The target is YwnA, an HTH-type transcriptional regulator from Alphaproteobacteria, and the binder is a nanobody. Residues are numbered sequentially along each chain shown.

Target sequence: MAANSLLASAVQALCVIAWRGAEGANAELLARSLDTNPVVVRRILKALERNGLVRLRPGRHGGVELSRSPADISLDEVYRAVEPKGALFVLRERGNARCPVQRAMTVALPPVFRAADEAVADVLRQTSLAMLAQQAAPPG

Starting nanobody: QVQLQESGGGLVQPGGSLRLSCAASGDISSAYNQGWYRQSPGKQRELVATIAKIGLTQHVYSVKGRFTISRENAKNAWYLQMNSLKPEDTGVYYCHAKLSRYGNSWGQGTQVTVSS

Folding the sequences together gives this model.
């Protein structure tokens, strides 16, 4: 499961927004927290906005805020927002269609992969953003 | 549908301990998580600790190392062991179960007072 740090980055960004509260957050603040550039952060924020988790306000008074209470945002929702295809396992793109085993796997593997994906989603549903954000020391 | 009832609150001196219990009226093993919240005078209700369906526990910063959430699924019960209590821990403690994405069940609350 290489390079799946996108969920961790999205969760941390959301936790910083929740942690900041009324003081507000923007892409530059989030980039500093994640130790990354603002372009990466804006891409994450756009995915989160598309899925109703944040609101982006452009302009000099702009920034980012949560669209819902941190208690009502599950990690599964964050995962779906930043990994919209959601699949941990996919069939190979190529295979020998004359092979009976190849043909059988095209039918047999997808339900197994869906069950695995649902098990992961089920675990992620058990944790809210609030549960994570509130493990950090309060501001000030 | 599911009803929750807290017990174990009371008056205790700073540095003391209390153990809160929450009893559910029915099977709660399928809930996403159970938890404890508290409300201090003049403040909003805040999270204290949670235990996920799979058993993962989480505690907020102010209570980490002092409070421990635990659960007995066979009894439809979960607990909050509160050690090294401080005056700022004073408040009404509520147990909670997250039954579904929008489904919540709350207890009526039990008073915890930490005072010299």
């Amino acid at each position: 499961m290489a390079a799946n740090s996108l969920l961790a980055s999205a969760v941390q960004a959301l936790c910083v927004i929740a942690w900041r509260g009324a003081e507000g957050a923007n892409a530059e603040l989030l980039a500093r927290s994640l130790d990354t550039n603002p372009v990466v952060v804006r891409r994450i924020l756009k995915a989160l906005e598309r899925n109703g988790l944040v609101r982006l306000r452009p302009g000099r008074h702009g920034g980012v805020e949560l669209s819902r209470s941190p208690a009502d945002i599950s990690l599964d929702e964050v995962y779906r927002a930043v990994e919209p295809k959601g699949a941990l396992f996919v069939l190979r793109e190529r295979g020998n269609a004359r092979c009976p085993v190849q043909r059988a796997m095209t039918v047999a593997l997808p339900p197994v992969f869906r069950a695995a994906d649902e098990a992961v989603a089920d675990v992620l549903r058990q944790t809210s953003l609030a549960m994570l954000a509130q493990q950090a020391a309060p501001p000030g | 549908q599911v009803q929750l009832q807290e017990s174990g609150g009371g008056l205790v001196q700073p540095g003391g301990s209390l153990r809160l219990s929450c009893a559910a009226s029915g099977d709660i093993s399928s809930a996403y998580n159970q938890g404890w919240y508290r409300q201090s005078p003049g403040k909003q209700r805040e999270l204290v600790a949670t235990i996920a369906k799979i058993g993962l526990t989480q505690h907020v910063y102010s209570v980490k190392g002092r409070f421990t959430i635990s659960r007995e699924n066979a009894k439809n019960a979960w607990y909050l062991q509160m050690n090294s209590l401080k005056p700022e821990d004073t408040g009404v403690y509520y147990c909670h179960a997250k039954l579904s994405r929008y489904g919540n069940s709350w207890g009526q609350g039990t008073q915890v007072t930490v005072s010299s």

Structures and outcomes here are computed, not measured: each effect on binding is a judgement drawn from how a structure prediction model rates the modelled interface.

## Variant 1: positions 33, 53 and 104

This variant puts arginine in place of Asn33, isoleucine in place of Lys53 and glutamine in place of Asn104. In the starting nanobody, Asn33 in CDR1 uses its side chain to hydrogen-bond the backbone of the target's Gln126, and also rests against the target's Met131. Lys53 in CDR2 forms a salt bridge with the target's Asp122, lies against Gln126 and hydrogen-bonds it through its own backbone. Asn104 in CDR3 has no steady contact with the target.

Predicted affinity is much lower, so the starting nanobody remains the best design so far. The model no longer places the complex with confidence, and new contacts cannot be read. Isoleucine cannot pair with Asp122, which may contribute, but three substitutions came together and their shares are unknown.

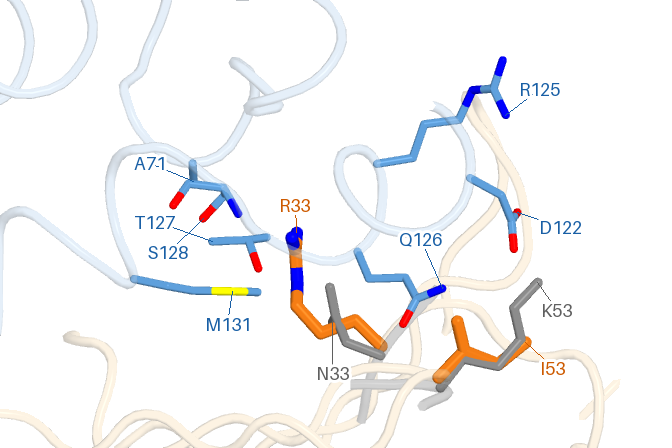
Arginine in place of Asn33 and isoleucine in place of Lys53, laid onto the earlier design's pose near target residues Asp122, Gln126 and Met131, with old side chains gray, new ones orange and the target's residues blue. Throughout, dashed lines are the polar contacts of just the one model drawn; the text goes by what most predictions agree on, which may be fewer bonds.

## Variant 2: position 53

Here alanine stands in place of Lys53 and nothing else changes. The lysine it replaces carries the salt bridge to the target's Asp122 and the packing against Gln126.

The substitution is computed to be strongly unfavorable, and the starting nanobody is kept. No reliable pose emerges. Alanine has no charge and little bulk, so the likely loss is both the pairing with Asp122 and much of the cover over Gln126.

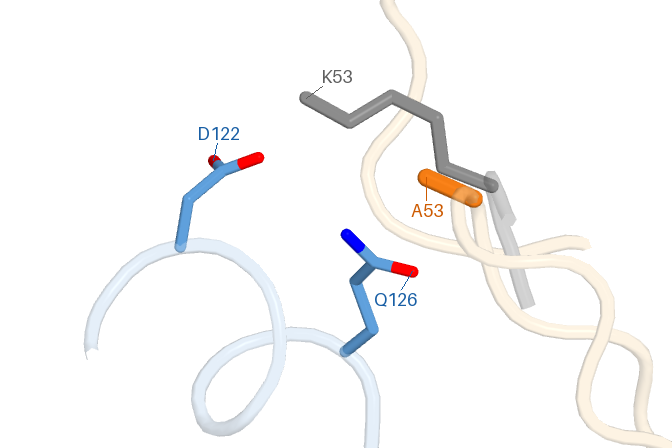
Alanine in place of Lys53, laid onto the earlier design's pose beside target residues Asp122 and Gln126.

## Variant 3: positions 32, 50 and 58

Three substitutions are combined: methionine in place of Tyr32, valine in place of Thr50 and histidine in place of Gln58. Tyr32, in CDR1, packs against the target's Arg125. Thr50, in CDR2, sits against Met131. Gln58, also in CDR2, makes only slight contact with the target's Thr127, Met131, Leu132 and Gln135.

The model gives this combination a much lower predicted affinity, and the best design so far does not change. The binding pose is again uncertain, and nothing here separates the three effects.

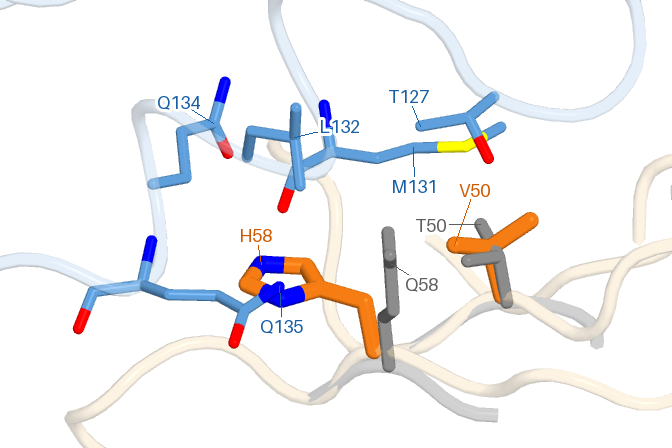
Valine in place of Thr50 and histidine in place of Gln58, laid onto the earlier design's pose near target residues Met131, Leu132 and Gln135.

## Variant 4: position 58

Glutamic acid takes the place of Gln58, whose neutral side chain lightly touches Thr127, Met131, Leu132 and Gln135 on the target.

This single substitution is computed to be highly unfavorable; the starting nanobody still leads. The modelled complex is too uncertain for its contacts to be read. A plausible reason is that the new negative charge suits the nonpolar side chains of Met131 and Leu132 poorly.

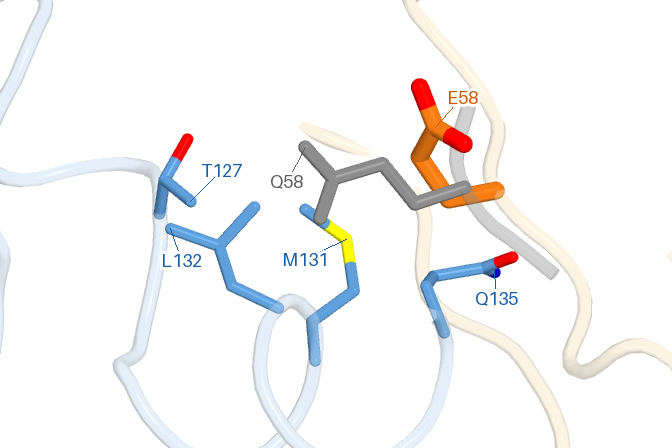
Glutamic acid in place of Gln58, near target residues Thr127, Met131, Leu132 and Gln135.

## Variant 5: position 33

Glycine replaces Asn33, the CDR1 residue whose side chain hydrogen-bonds the backbone of the target's Gln126 and touches Met131.

Predicted affinity drops by a large margin, and the best design so far stays in place. The model offers no trustworthy pose. Since glycine has no side chain, it can supply neither the hydrogen bond nor the packing that asparagine provides, which probably explains the loss.

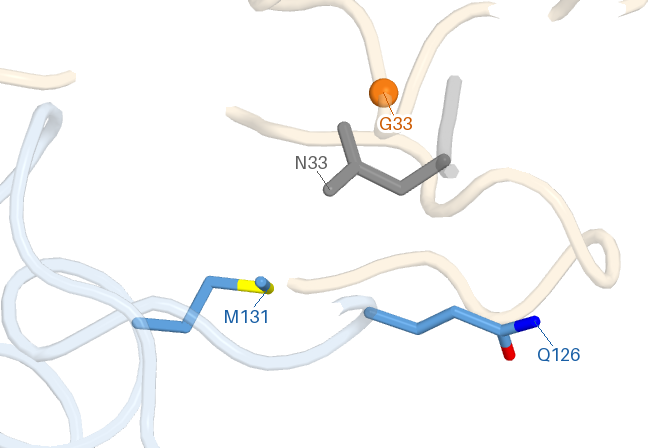
Glycine in place of Asn33, near target residues Gln126 and Met131.

## Variant 6: position 53

This variant has histidine in place of Lys53, the residue paired with the target's Asp122 and lying against Gln126.

The change is computed to be unfavorable, though less severely than alanine at the same position, and it is not carried forward. Histidine keeps the packing on Gln126 and the hydrogen bond from the binder's backbone, but the salt bridge with Asp122 is gone. Histidine is often uncharged near neutral pH, so weaker charge pairing is a likely cause.

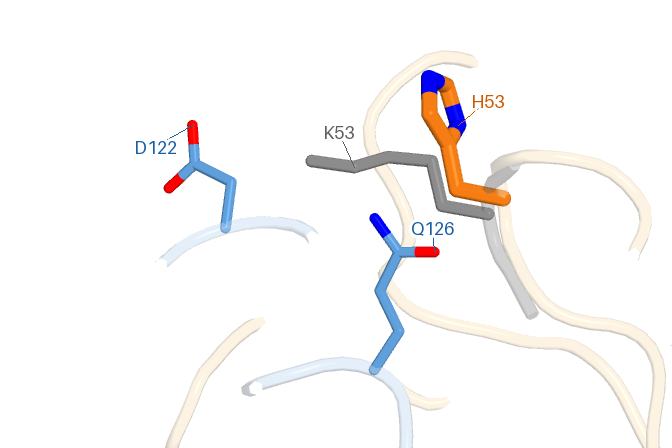
Histidine in place of Lys53, beside target residues Asp122 and Gln126.

## Variant 7: positions 32, 59 and 101

Glycine comes in place of Tyr32, tyrosine in place of His59 and threonine in place of Arg101. Tyr32 covers the target's Arg125, while His59 in CDR2 only grazes Gln135. Arg101 in CDR3 forms a salt bridge with the target's Glu77, although it also lies near the like-charged Arg68.

Predicted affinity is far lower, leaving the starting nanobody as the best design so far. The pose is unreliable. Two of the substitutions remove side chains with clear contacts, but the combination does not show which matters more.

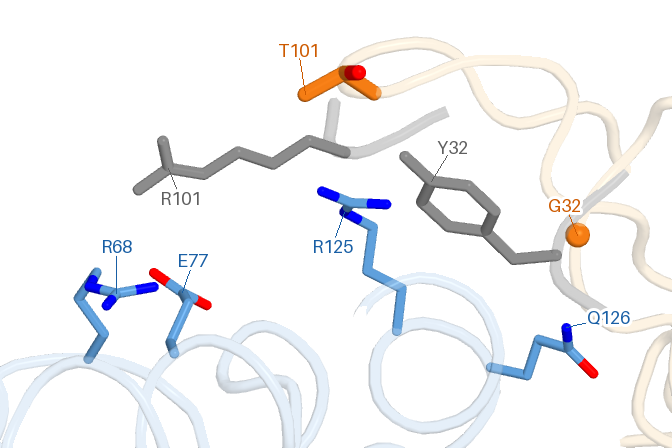
Glycine in place of Tyr32 and threonine in place of Arg101, laid onto the earlier design's pose near target residues Glu77, Arg125 and Gln126.

## Variant 8: positions 53, 54 and 58

Serine replaces Lys53, threonine replaces Ile54 and tryptophan replaces Gln58. Lys53 and Gln58 have the contacts already described. Ile54, between them in CDR2, packs on the target's Val123 and Gln126 and hydrogen-bonds Gln126 through its backbone.

The set is computed to be very unfavorable, so it is set aside. With no confident placement of the binder, the contacts of the new residues remain unknown, and so does the fit of tryptophan at position 58 by itself.

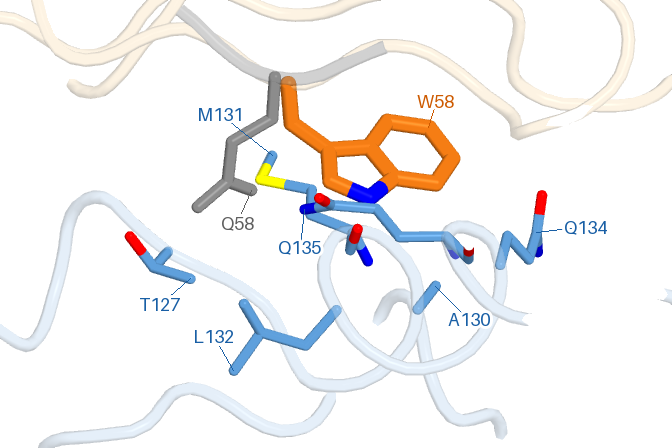
Tryptophan in place of Gln58, laid onto the earlier design's pose near target residues Met131, Leu132, Gln134 and Gln135.

## Variant 9: positions 32, 53 and 58

The substitutions are arginine in place of Tyr32, histidine in place of Lys53 and leucine in place of Gln58. They affect the cover over the target's Arg125, the salt bridge with Asp122 and the light contacts around Met131.

The prediction is a large loss of affinity, and the best design so far is unchanged. The interface is not modelled with confidence. Arginine at position 32 would bring a positive charge towards the target's Arg125, which may hurt, but its effect is not isolated.

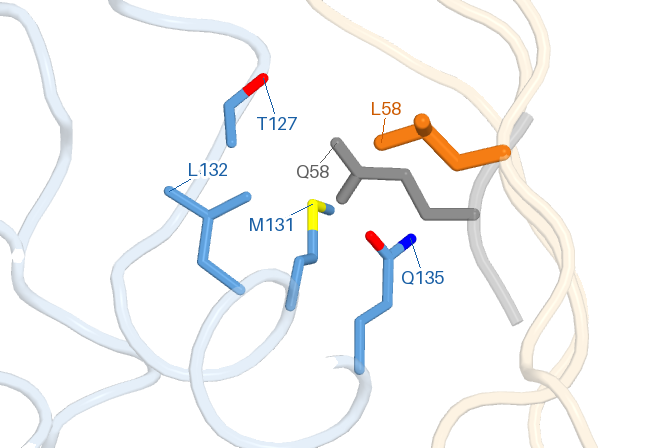
Leucine in place of Gln58, near target residues Thr127, Met131, Leu132 and Gln135.

## Variant 10: position 32

Tryptophan stands in place of Tyr32, the CDR1 residue that packs on the target's Arg125.

Predicted affinity is higher, and this variant becomes the best design so far. Trp32 packs on both Arg125 and Gln126. Elsewhere, Arg101 gains a hydrogen bond to the target's Ser74, a salt bridge with Asp76 and packing on Glu77, while Lys53 loses its salt bridge with Asp122. The larger aromatic surface of tryptophan probably helps by covering more of the target.

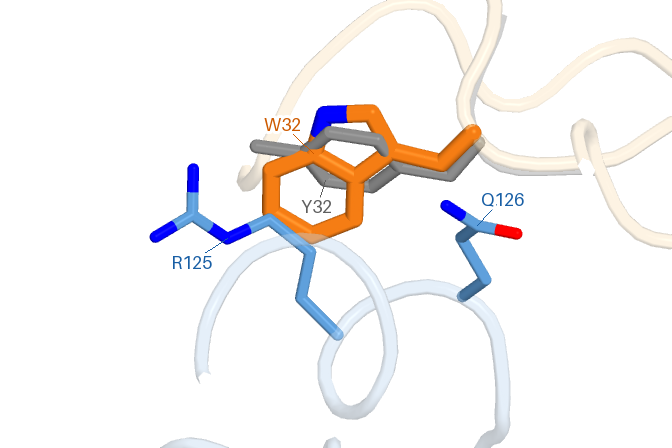
Tryptophan in place of Tyr32, near target residues Arg125 and Gln126.

## Variant 11: positions 32, 50 and 53

Starting now from the design with Trp32, this variant has leucine in place of Trp32, glutamic acid in place of Thr50 and tyrosine in place of Lys53. Trp32 packs on Arg125 and Gln126, Thr50 on Met131, and Lys53 on Gln126, which it also hydrogen-bonds through its backbone.

The combination is computed to be strongly unfavorable, and the Trp32 design is retained. No dependable pose is available, and the loss cannot be assigned to any one residue.

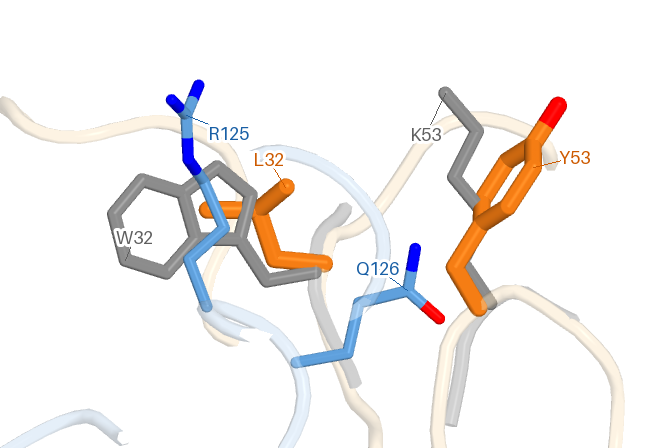
Leucine in place of Trp32 and tyrosine in place of Lys53, laid onto the earlier design's pose near target residues Arg125 and Gln126.

## Variant 12: position 101

Isoleucine takes the place of Arg101. In the best design so far, this arginine hydrogen-bonds the target's Ser74 and forms salt bridges with Asp76 and Glu77, despite lying close to the like-charged Arg125.

Predicted affinity is lower, and Arg101 stays. Ile101 makes no steady contact with the target. An uncharged side chain cannot pair with the two acidic residues, which likely accounts for the result.

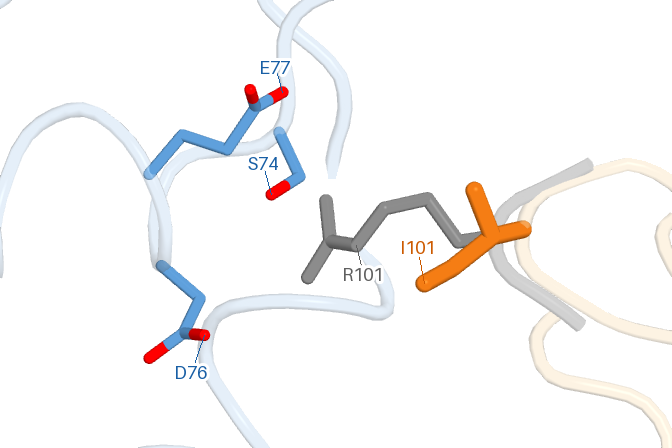
Isoleucine in place of Arg101, near target residues Ser74, Asp76 and Glu77.

## Variant 13: position 32

Isoleucine is placed at position 32 instead of Trp32, which lies against the target's Arg125 and Gln126.

This is computed to be unfavorable, so tryptophan is kept. Ile32 still packs on Gln126 but no longer on Arg125. Arg101 also loses its hydrogen bond to Ser74, its salt bridge with Asp76 and its packing on Glu77. The smaller, non-aromatic side chain probably covers too little of the target.

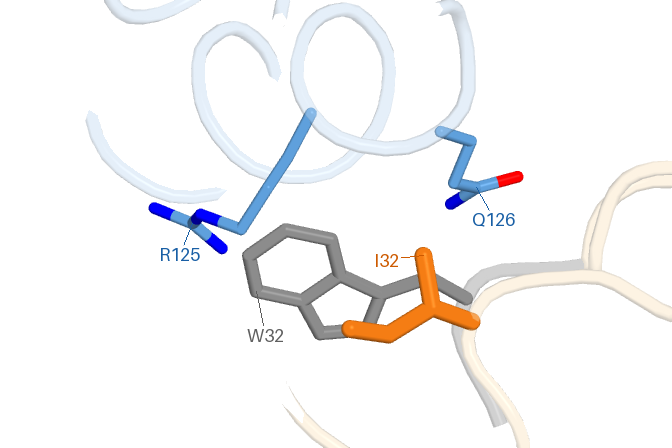
Isoleucine in place of Trp32, near target residues Arg125 and Gln126.

## Variant 14: position 54

Asparagine replaces Ile54, which packs on the target's Val123 and hydrogen-bonds Gln126 through its backbone.

Predicted affinity falls steeply, and the Trp32 design remains the best so far. The model finds no convincing pose. A polar side chain is a poor match for the nonpolar Val123, a likely reason for the loss.

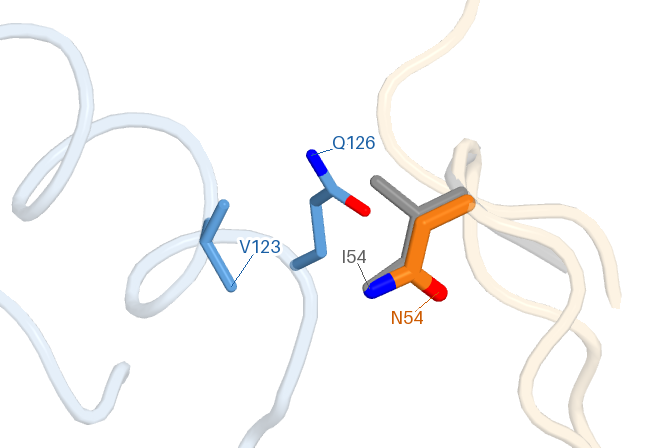
Asparagine in place of Ile54, laid onto the earlier design's pose near target residues Val123 and Gln126.

## Variant 15: positions 33, 53 and 58

Tyrosine goes in place of Asn33, arginine in place of Lys53 and phenylalanine in place of Gln58. In the best design so far, Asn33 hydrogen-bonds the backbone of Gln126, Lys53 contacts Gln126 without a salt bridge to Asp122, and Gln58 only brushes the target.

Together, the three are computed to be favorable, and this variant becomes the best design so far. Tyr33 packs on Gln126 and Met131 in place of the asparagine's hydrogen bond. Arg53 forms a salt bridge with Asp122 and keeps the contacts with Gln126. Phe58 packs on Thr127, Met131, Leu132 and Gln135. Arg101 loses its hydrogen bond to Ser74. Greater aromatic cover and the regained charge pair may both help, but their shares are not separated.

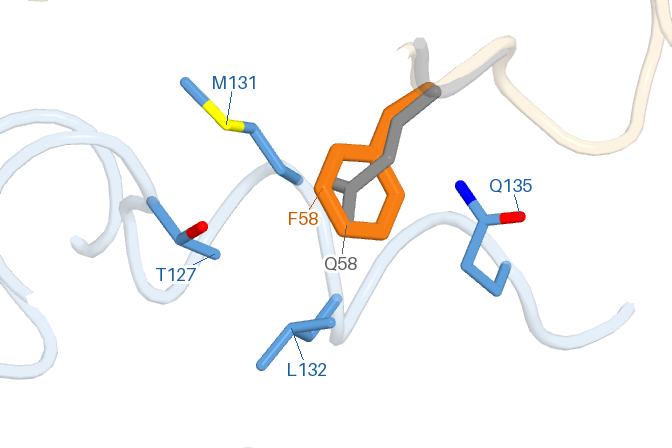
Phenylalanine in place of Gln58, near target residues Thr127, Met131, Leu132 and Gln135.

## The best design overall

Variant 15 is the best design overall, with a much higher predicted affinity than the starting nanobody. It carries Trp32, Tyr33, Arg53 and Phe58, and its interface is modelled with moderate confidence.

Final nanobody: QVQLQESGGGLVQPGGSLRLSCAASGDISSAWYQGWYRQSPGKQRELVATIARIGLTFHVYSVKGRFTISRENAKNAWYLQMNSLKPEDTGVYYCHAKLSRYGNSWGQGTQVTVSS

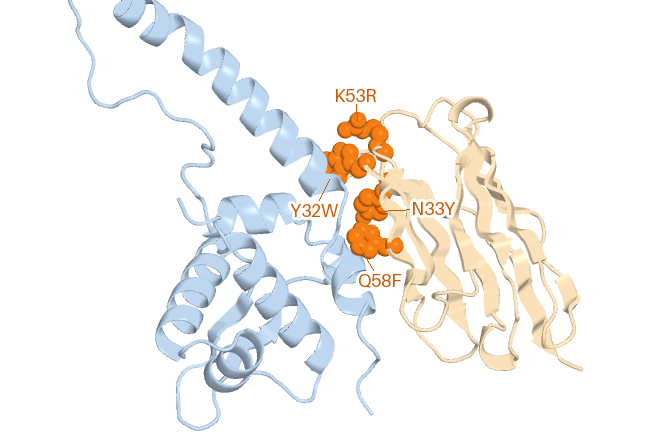
The whole final complex, with the target pale blue, the binder pale orange and the side chains that differ from the start shown as orange spheres.

## What this target wants from a binder

The predictions favor a broad aromatic side chain at position 32, over the target's Arg125 and Gln126. Tryptophan is computed to be better than tyrosine or isoleucine there; glycine, methionine, leucine and arginine appear only in losing combinations.

Position 33 needs a side chain that reaches Gln126 and Met131. Asparagine and tyrosine both do so, and glycine is best avoided.

Position 53 favors a positive charge near Asp122, with enough length to cover Gln126. Alanine and histidine are both predicted to be worse than lysine. Yet the gain with Trp32 comes while Lys53 loses its salt bridge, so that one contact does not decide everything.

Position 54 wants a nonpolar side chain against Val123, and asparagine is computed to be costly. At position 58, a negative charge is to be avoided. Phenylalanine makes good contact around Met131 and Leu132, but its benefit, like those of Tyr33 and Arg53, is seen only in combination.

In CDR3, position 101 favors arginine, which can pair with the acidic Glu77, and isoleucine there is predicted to weaken binding. Thr50 contacts Met131 and is best left alone, though its replacements were never tried singly.